# Refining a nanobody against DNA polymerase III subunit chi

The starting design is a nanobody (VHH) with no settled position on its target: the prediction cannot place it with confidence. That target is the chi subunit of DNA polymerase III from a Xanthomonadales bacterium. All structures and binding effects here are computed, with each variant judged by the interface in its predicted complex, and nothing is measured.

Target sequence: MQVRFYQPETRFADDPQACLLGLVSQCYERGERVAWLVDDSATAALVDRRLWETPADSFIPHQIAGQDDDQACPVLILPSPHAPGARPVVINQRSAAVTTAAERVLELIPGDPSGQQQARQRWRAYQASGIKPELVRL

Starting nanobody: QVQLVEYGGGSVQAGGYLRLSCVASGSITKIYIMGWYRQAPGKERELVASITSDGSTNYADSVKGRFTISRDNAKNTVYLQMNSLKPEDTAVYYCAAIIRPRGLKKYWGQGTQVTVSS

In silico complex, binder last:
Amino acid sequence: MQVRFYQPETRFADDPQACLLGLVSQCYERGERVAWLVDDSATAALVDRRLWETPADSFIPHQIAGQDDDQACPVLILPSPHAPGARPVVINQRSAAVTTAAERVLELIPGDPSGQQQARQRWRAYQASGIKPELVRL
Amino acid sequence: QVQLVEYGGGSVQAGGYLRLSCVASGSITKIYIMGWYRQAPGKERELVASITSDGSTNYADSVKGRFTISRDNAKNTVYLQMNSLKPEDTAVYYCAAIIRPRGLKKYWGQGTQVTVSS
Repeated sequence: MQVRFYQPETRFADDPQACLLGLVSQCYERGERVAWLVDDSATAALVDRRLWETPADSFIPHQIAGQDDDQACPVLILPSPHAPGARPVVINQRSAAVTTAAERVLELIPGDPSGQQQARQRWRAYQASGIKPELVRL
Repeated sequence: QVQLVEYGGGSVQAGGYLRLSCVASGSITKIYIMGWYRQAPGKERELVASITSDGSTNYADSVKGRFTISRDNAKNTVYLQMNSLKPEDTAVYYCAAIIRPRGLKKYWGQGTQVTVSS
């Protein structure tokens, strides 16, 4: 399992989630199915709305988990406690580290101190499980 | 089967206007987003404008203030009003939509040529 923590650059400083939207667009264009993990329904609704409203590559089919055609959807947004299933790419916006057998895990380093501390805890959790996370600056 | 068909392409002089339409037909449960892409010769396809089912719009910077996207949900139709046309707007314009009959799929039209002469 490959784990990457993305550090937003200055152009993302006001909107760190925008770098995740770009990564999802790249995954969709490569035909890679994505599980987007979030902690709650409110965050799921925000991600869903952002995916509809983002310009250029906004035509990414997505939905929030709980519908009968979830398995057909290229990008599935999963509030806790929904599991990522067998999707090869996992975007983790939950407080806990990913423990499922994904091929790639994409982590975002948030701008606030509390979120940064939680990201460090997830980094250590990956290390404790024998995974070497990678830092990627965007 | 779902099909997107574009109408309204053609030739116009710089400073002119055109109105494109795109009709979605077939077995359609819901159209989440419709919009327009364009591709000039030798260039990659780029988003021009999009509109969601609740009416939120997006525009490429190169067309802001000149182009207006609108939607008729009852007719499953999207429109692109193109004003103050420039030679650099010359391209094939493609309608796109995300539609649910069986899962969410992205659909494309066949394209319509827009030519702007100076």

Residues are numbered sequentially along each chain, without an antibody numbering scheme. Each round makes substitutions in the incumbent, the best nanobody so far, and compares the result with it.

## Round 1: A96W

A96W, in CDR3, is predicted to be deleterious. Neither the alanine nor the much larger tryptophan version docks convincingly, so no contacts can explain the difference. The starting design remains the incumbent.

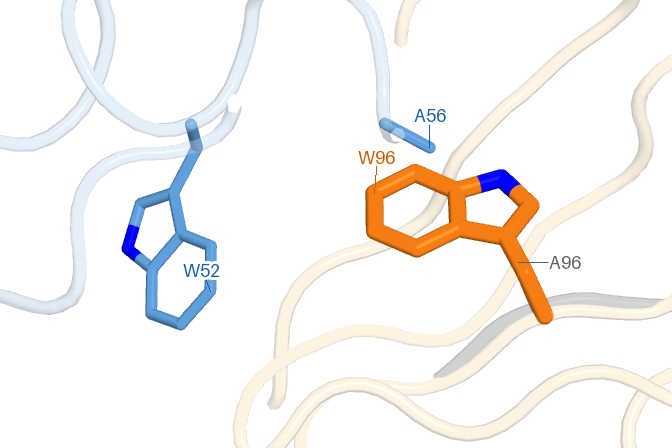
A96W near target W52 and A56, with the old binder laid onto the new pose; in close-ups the old side chain is gray, the new one orange and target residues blue. These views use one predicted model apiece and draw its polar contacts as dashes; the text goes by what most predictions agree on, which may be fewer bonds.

## Round 2: I98V

With I98V, also in CDR3, predicted binding is stronger. The nanobody now takes up a defined position, with V98 against target W52, F59 and P61. Valine keeps isoleucine's branched, nonpolar character with one carbon fewer, and may fit more easily among these rings. This variant becomes the incumbent.

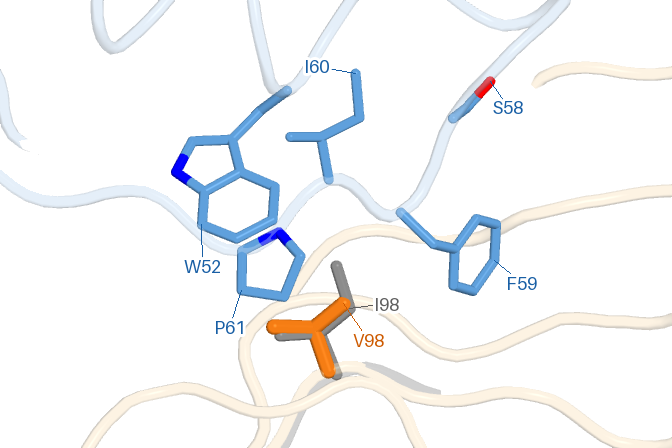
I98V with target W52, S58, F59, I60 and P61.

## Round 3: G35E + R102Q

G35E + R102Q comes out far behind in the prediction. In the incumbent, G35 in CDR1 grazes target F59, and R102 in CDR3 lies at the fringe of target D69 and A72. The variant has no reliable placement. A charged glutamate may be unwelcome beside the phenylalanine, and glutamine removes a positive charge near the aspartate, but the two effects cannot be separated.

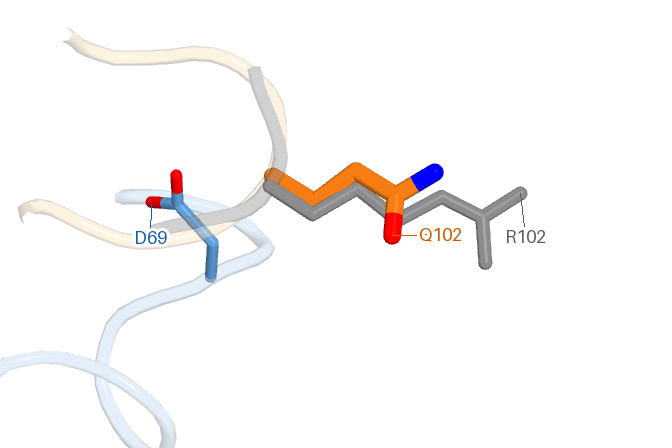
R102Q near target D69, with the variant laid onto the earlier design's pose.

## Round 4: R100V + K106W

The CDR3 pair R100V + K106W is expected to reduce affinity sharply. Binder R100 hydrogen-bonds to target Q63 and Q67 and forms a salt bridge with target D69, while binder K106 rests against target Y28 and F59. Valine cannot make those polar bonds, and tryptophan replaces a flexible chain with a broad, rigid ring. Either could explain why the docking becomes uncertain.

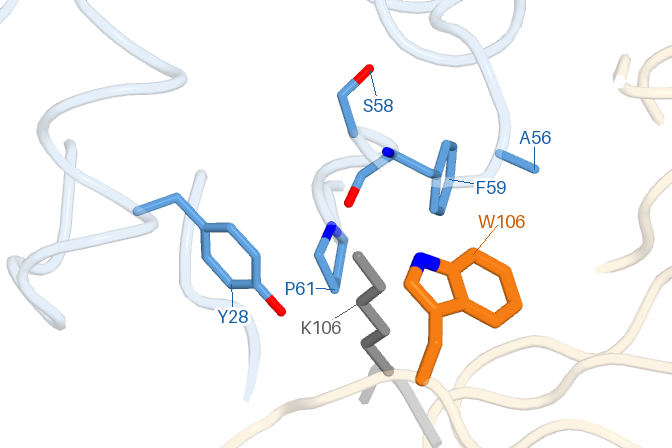
K106W with target Y28, A56, S58, F59 and P61.

## Round 5: M34L

M34L, in CDR1, is predicted to be neutral. Methionine only brushes target F59, and leucine, in a different pose, only brushes target W52. Both are similarly sized nonpolar residues that seem to contribute little directly. The incumbent keeps M34.

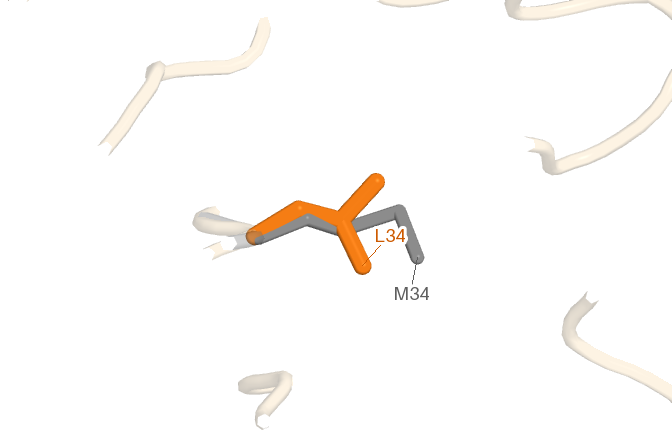
M34L, with the old binder laid onto the new pose and no target residue close enough to draw.

## Round 6: G35M + L104F

Predicted binding is much weaker with G35M + L104F. Binder L104, in CDR3, nestles among target W52, P61, H62 and C73, and G35 lies just within reach of target F59. Both substitutions add bulk, and the complex is no longer well defined. Crowding at one or both sites is a plausible cause.

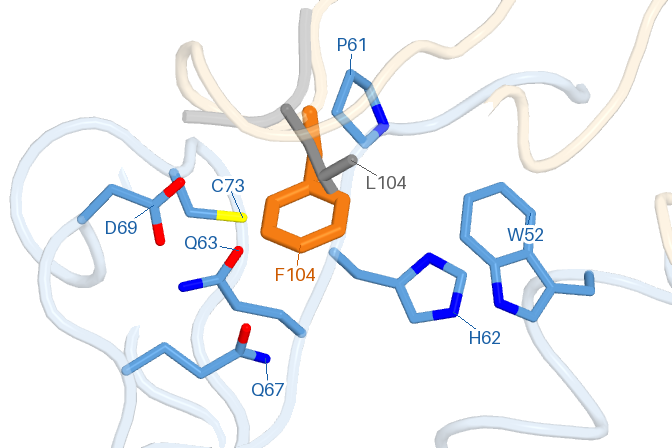
L104F with target W52, P61, H62, Q63, Q67, D69 and C73, the variant laid onto the earlier design's pose.

## Round 7: R100P

R100P is expected to reduce affinity. Proline cannot replace the arginine's bonds to target Q63, Q67 and D69, and the nanobody loses its clear placement. This single substitution shows that position 100 matters to the prediction, although proline's constraint on the CDR3 backbone could count as well as the lost charge.

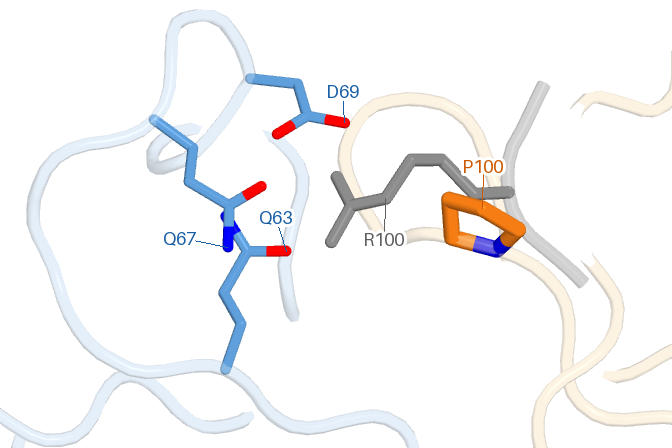
R100P with target Q63, Q67 and D69, the variant laid onto the earlier design's pose.

## Round 8: A96Y + G103N

In the prediction, A96Y + G103N falls far behind. Binder A96 sits against target F59, and the backbone of G103, also in CDR3, hydrogen-bonds to target D69. No dependable pose remains afterwards. Tyrosine may be too large for the alanine's space, or the loop may need the backbone freedom of glycine.

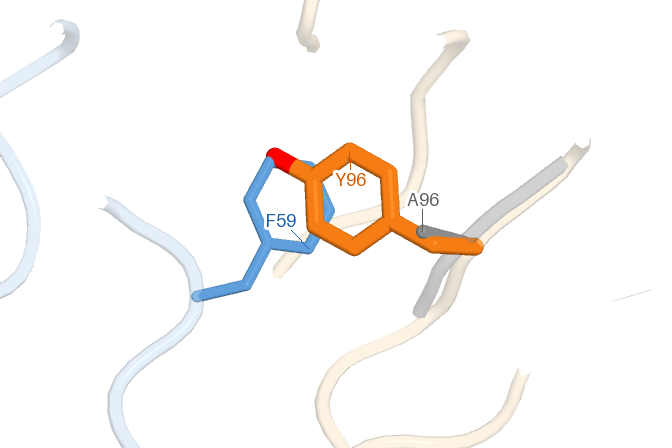
A96Y beside target F59, with the variant laid onto the earlier design's pose.

## Round 9: A96V + K106I

A96V + K106I is predicted to be strongly deleterious. Both original residues contact target F59, and binder K106 also meets target Y28. The replacements are nonpolar, yet the variant fails to dock convincingly. Both branch close to the backbone, so their shapes may suit this aromatic surface poorly; the lost lysine charge could also matter.

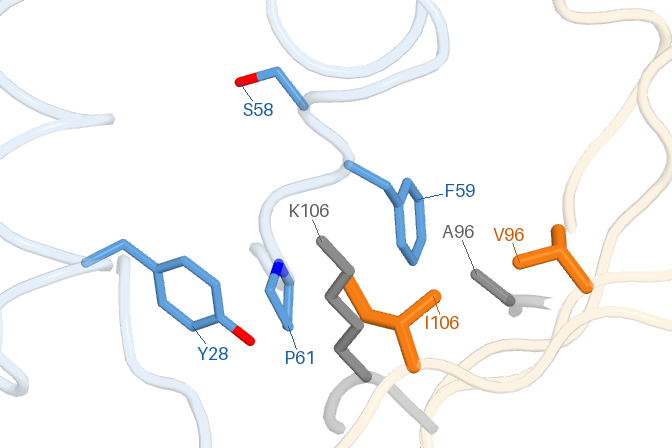
K106I and A96V with target Y28, S58, F59 and P61.

## Round 10: R100G + L104Y

R100G + L104Y leaves predicted binding far weaker. Glycine removes the side chain that reached target Q63, Q67 and D69, while tyrosine brings a large ring and a hydroxyl to the leucine's site among target W52, P61, H62 and C73. With both sets of contacts exposed to change at once, the pose becomes unreliable.

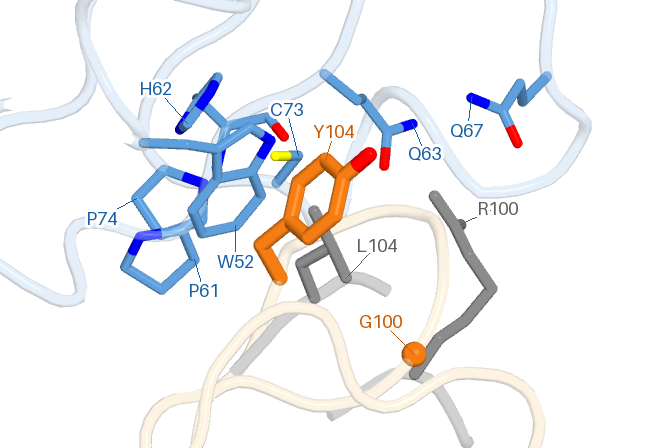
L104Y and R100G with target W52, P61, H62, Q63, Q67, C73 and P74, the variant laid onto the earlier design's pose.

## Round 11: I33P + V98I

I33P + V98I comes out behind in the prediction. Binder I33, in CDR1, lies against target W52 and F59, which V98 also contacts along with target P61. Restoring isoleucine at 98 brings back the uncertain placement of the starting design. That agrees with round 2, though the proline may contribute too.

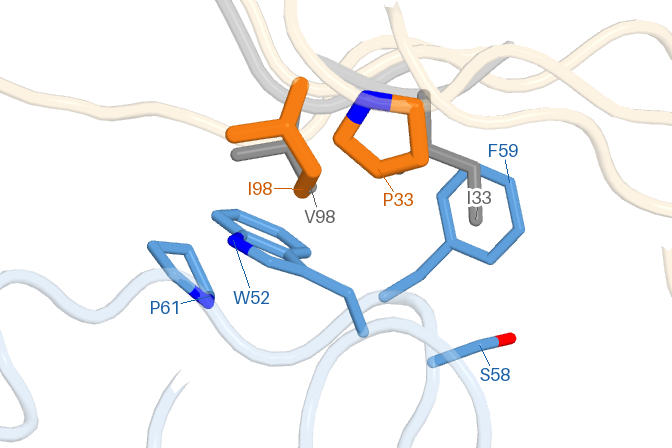
V98I and I33P with target W52, S58, F59 and P61.

## Round 12: L104N + K106A

A large drop in affinity is expected from L104N + K106A. Asparagine puts a polar amide where leucine met target W52, P61, H62 and C73, and alanine probably falls short of target Y28 and F59. The variant has no trustworthy pose, plausibly because it gives up nonpolar packing at two sites.

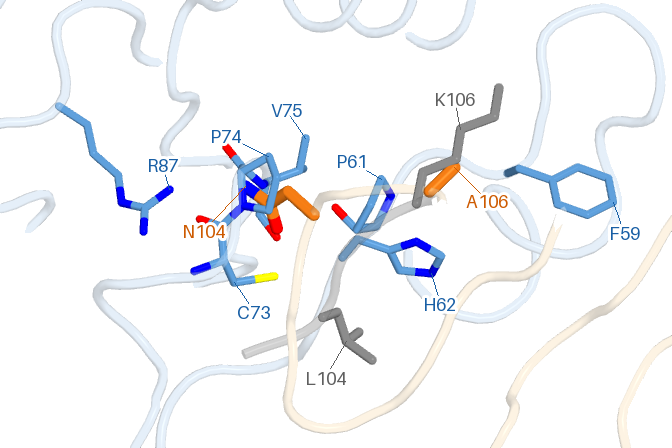
L104N and K106A with target F59, P61, H62, C73, P74, V75 and R87, the variant laid onto the earlier design's pose.

## Round 13: R100L + L104Y

R100L + L104Y is predicted to be deleterious. Leucine cannot form the arginine's hydrogen bonds or its salt bridge to target D69, tyrosine again replaces the snug L104, and the docking is uncertain. The setback is smaller than in round 10, suggesting that leucine is tolerated better than glycine at 100 in this background. The incumbent still carries only I98V.

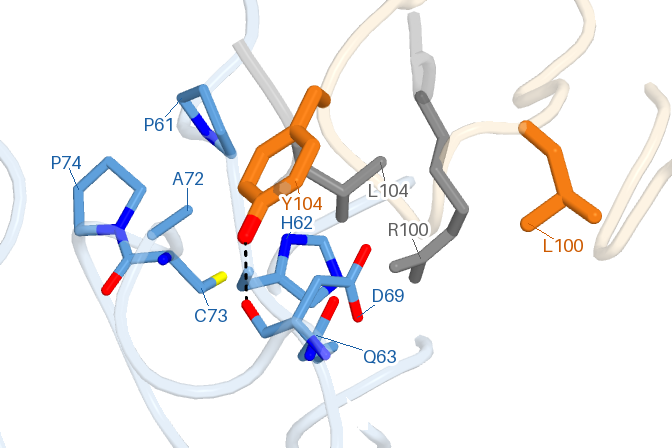
L104Y and R100L with target P61, H62, Q63, D69, A72, C73 and P74.

## Round 14: S50G + K106R

S50G + K106R is expected to enhance affinity. Binder R106 keeps the lysine's contacts with target Y28 and F59, adds target P61, and forms a salt bridge with E29 on a target helix. Arginine's reach and flat, charged tip seem well suited to rings with an acid beside them.

In CDR2, S50 pressed against target F59, whereas G50 hardly meets it. Framework residue L47 now contacts that ring, perhaps because removing the serine side chain makes room. Neither substitution can take sole credit, and both pass into the new incumbent.

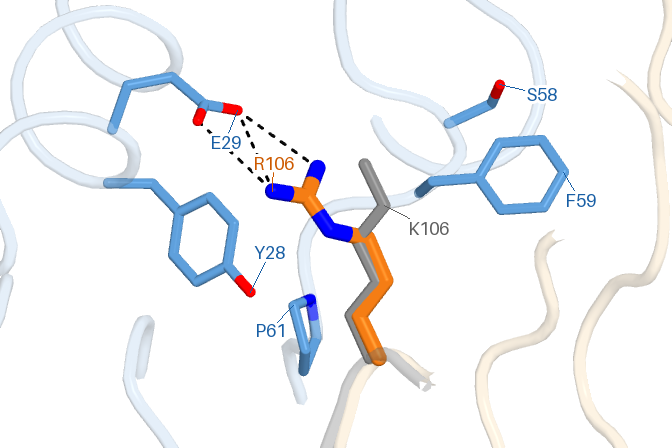
K106R with target Y28, E29, S58, F59 and P61.

## Round 15: Y32Q + L104I

Y32Q + L104I comes out ahead in the prediction. In CDR1, glutamine keeps the tyrosine's contact with target W52. Binder L104, which in the incumbent contacts target P61 and H62, gives way to an isoleucine against target W52, P61 and C73. The backbone hydrogen bond from binder G103 to target D69 is lost.

Isoleucine has leucine's size with different branching, which may improve the nonpolar fit, but the glutamine could share in the gain. Both are carried forward.

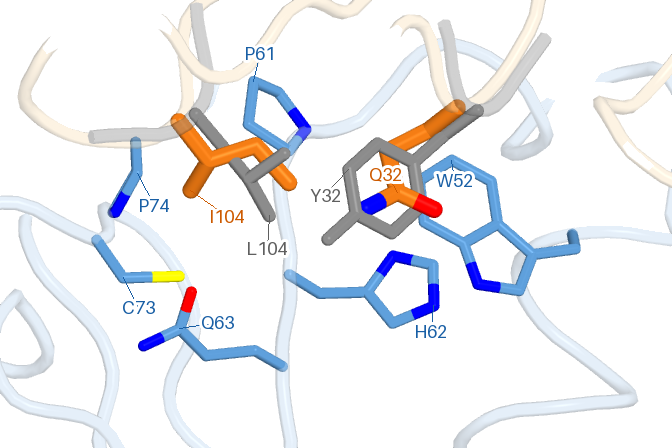
L104I and Y32Q with target W52, P61, H62, Q63, C73 and P74.

## Round 16: I33P + S56T

With I33P + S56T, predicted binding is much weaker. Binder I33 contacts target W52, S58 and F59; proline keeps the two aromatic partners but loses the serine, and binder I104 also parts from target W52. Position 56, in CDR2, makes no lasting contact in either form. Proline reshaping CDR1 is therefore the likelier cause, consistent with round 11, although it is not tested alone.

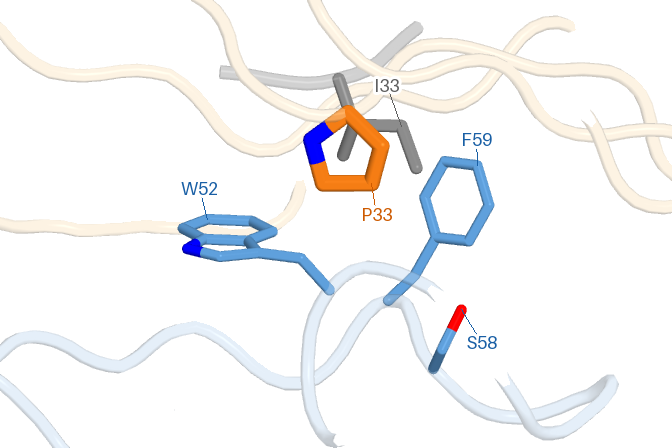
I33P with target W52, S58 and F59.

## Round 17: G103A + R106H

G103A + R106H is predicted to be strongly deleterious. Binder G103 now only skims target D69 and A72, while R106 lies along target Y28, F59 and P61 and pairs with target E29. Histidine is shorter and mostly uncharged, so it is unlikely to keep that salt bridge, and alanine may restrict the loop. The nanobody no longer finds a clear position.

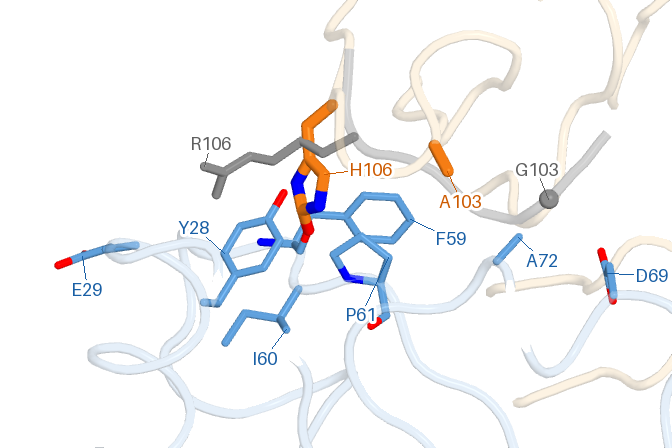
R106H and G103A with target Y28, E29, F59, I60, P61, D69 and A72.

## Round 18: G35V + K105I

G35V + K105I is expected to reduce affinity greatly. Binder G35 grazes target F59, K105 in CDR3 grazes target P61, and the variant cannot be placed reliably. Such light contacts do not explain so large a loss. Valine may crowd the phenylalanine, as the other replacements of G35 might, but each comes with a second substitution.

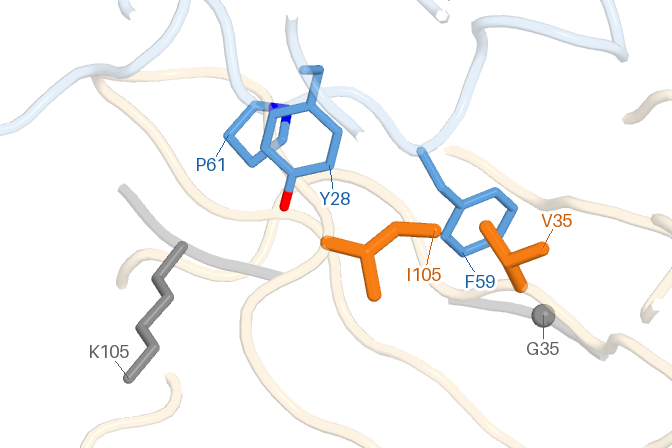
K105I and G35V with target Y28, F59 and P61, the variant laid onto the earlier design's pose.

## The resulting design

The best design overall is the incumbent from round 15, carrying Y32Q + S50G + I98V + L104I + K106R. Its predicted binding is far stronger than that of the starting nanobody, although confidence in the modelled interface is only moderate.

Final nanobody: QVQLVEYGGGSVQAGGYLRLSCVASGSITKIQIMGWYRQAPGKERELVAGITSDGSTNYADSVKGRFTISRDNAKNTVYLQMNSLKPEDTAVYYCAAVIRPRGIKRYWGQGTQVTVSS

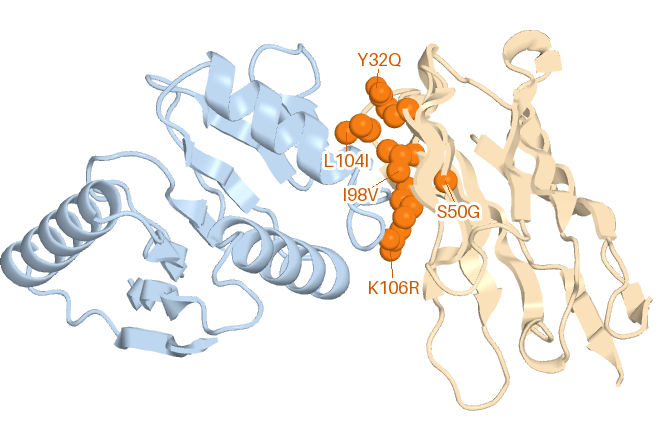
The whole final complex, with the target pale blue, the binder pale orange and side chains that differ from the start as orange spheres.

## What this target wants from a binder

The predictions favor close, mostly nonpolar packing around target W52, F59 and P61. Binder V98 meets all three and is preferred to isoleucine, the only gain traced to a single substitution. Binder I33, Y37, L47 and A96 surround target F59, while Q32, I33 and I104 cover target W52. Binder L47 and N58 also rest on target P55.

Beside this patch, the models favor long, positively charged side chains. Binder R100 hydrogen-bonds to target Q63 and pairs with target D69. Binder R106 pairs with target E29 while lying against the neighboring rings.

The predictions disfavor larger residues at binder positions 35, 96 and 103, aromatic or polar residues at 104, proline at 33, and loss of the positive charge at 100 or 106. Most of these warnings come from paired substitutions, so they are tentative for any one position. Overall, the models reward small changes in shape that preserve the nonpolar center, with an arginine reaching an acidic residue on either side.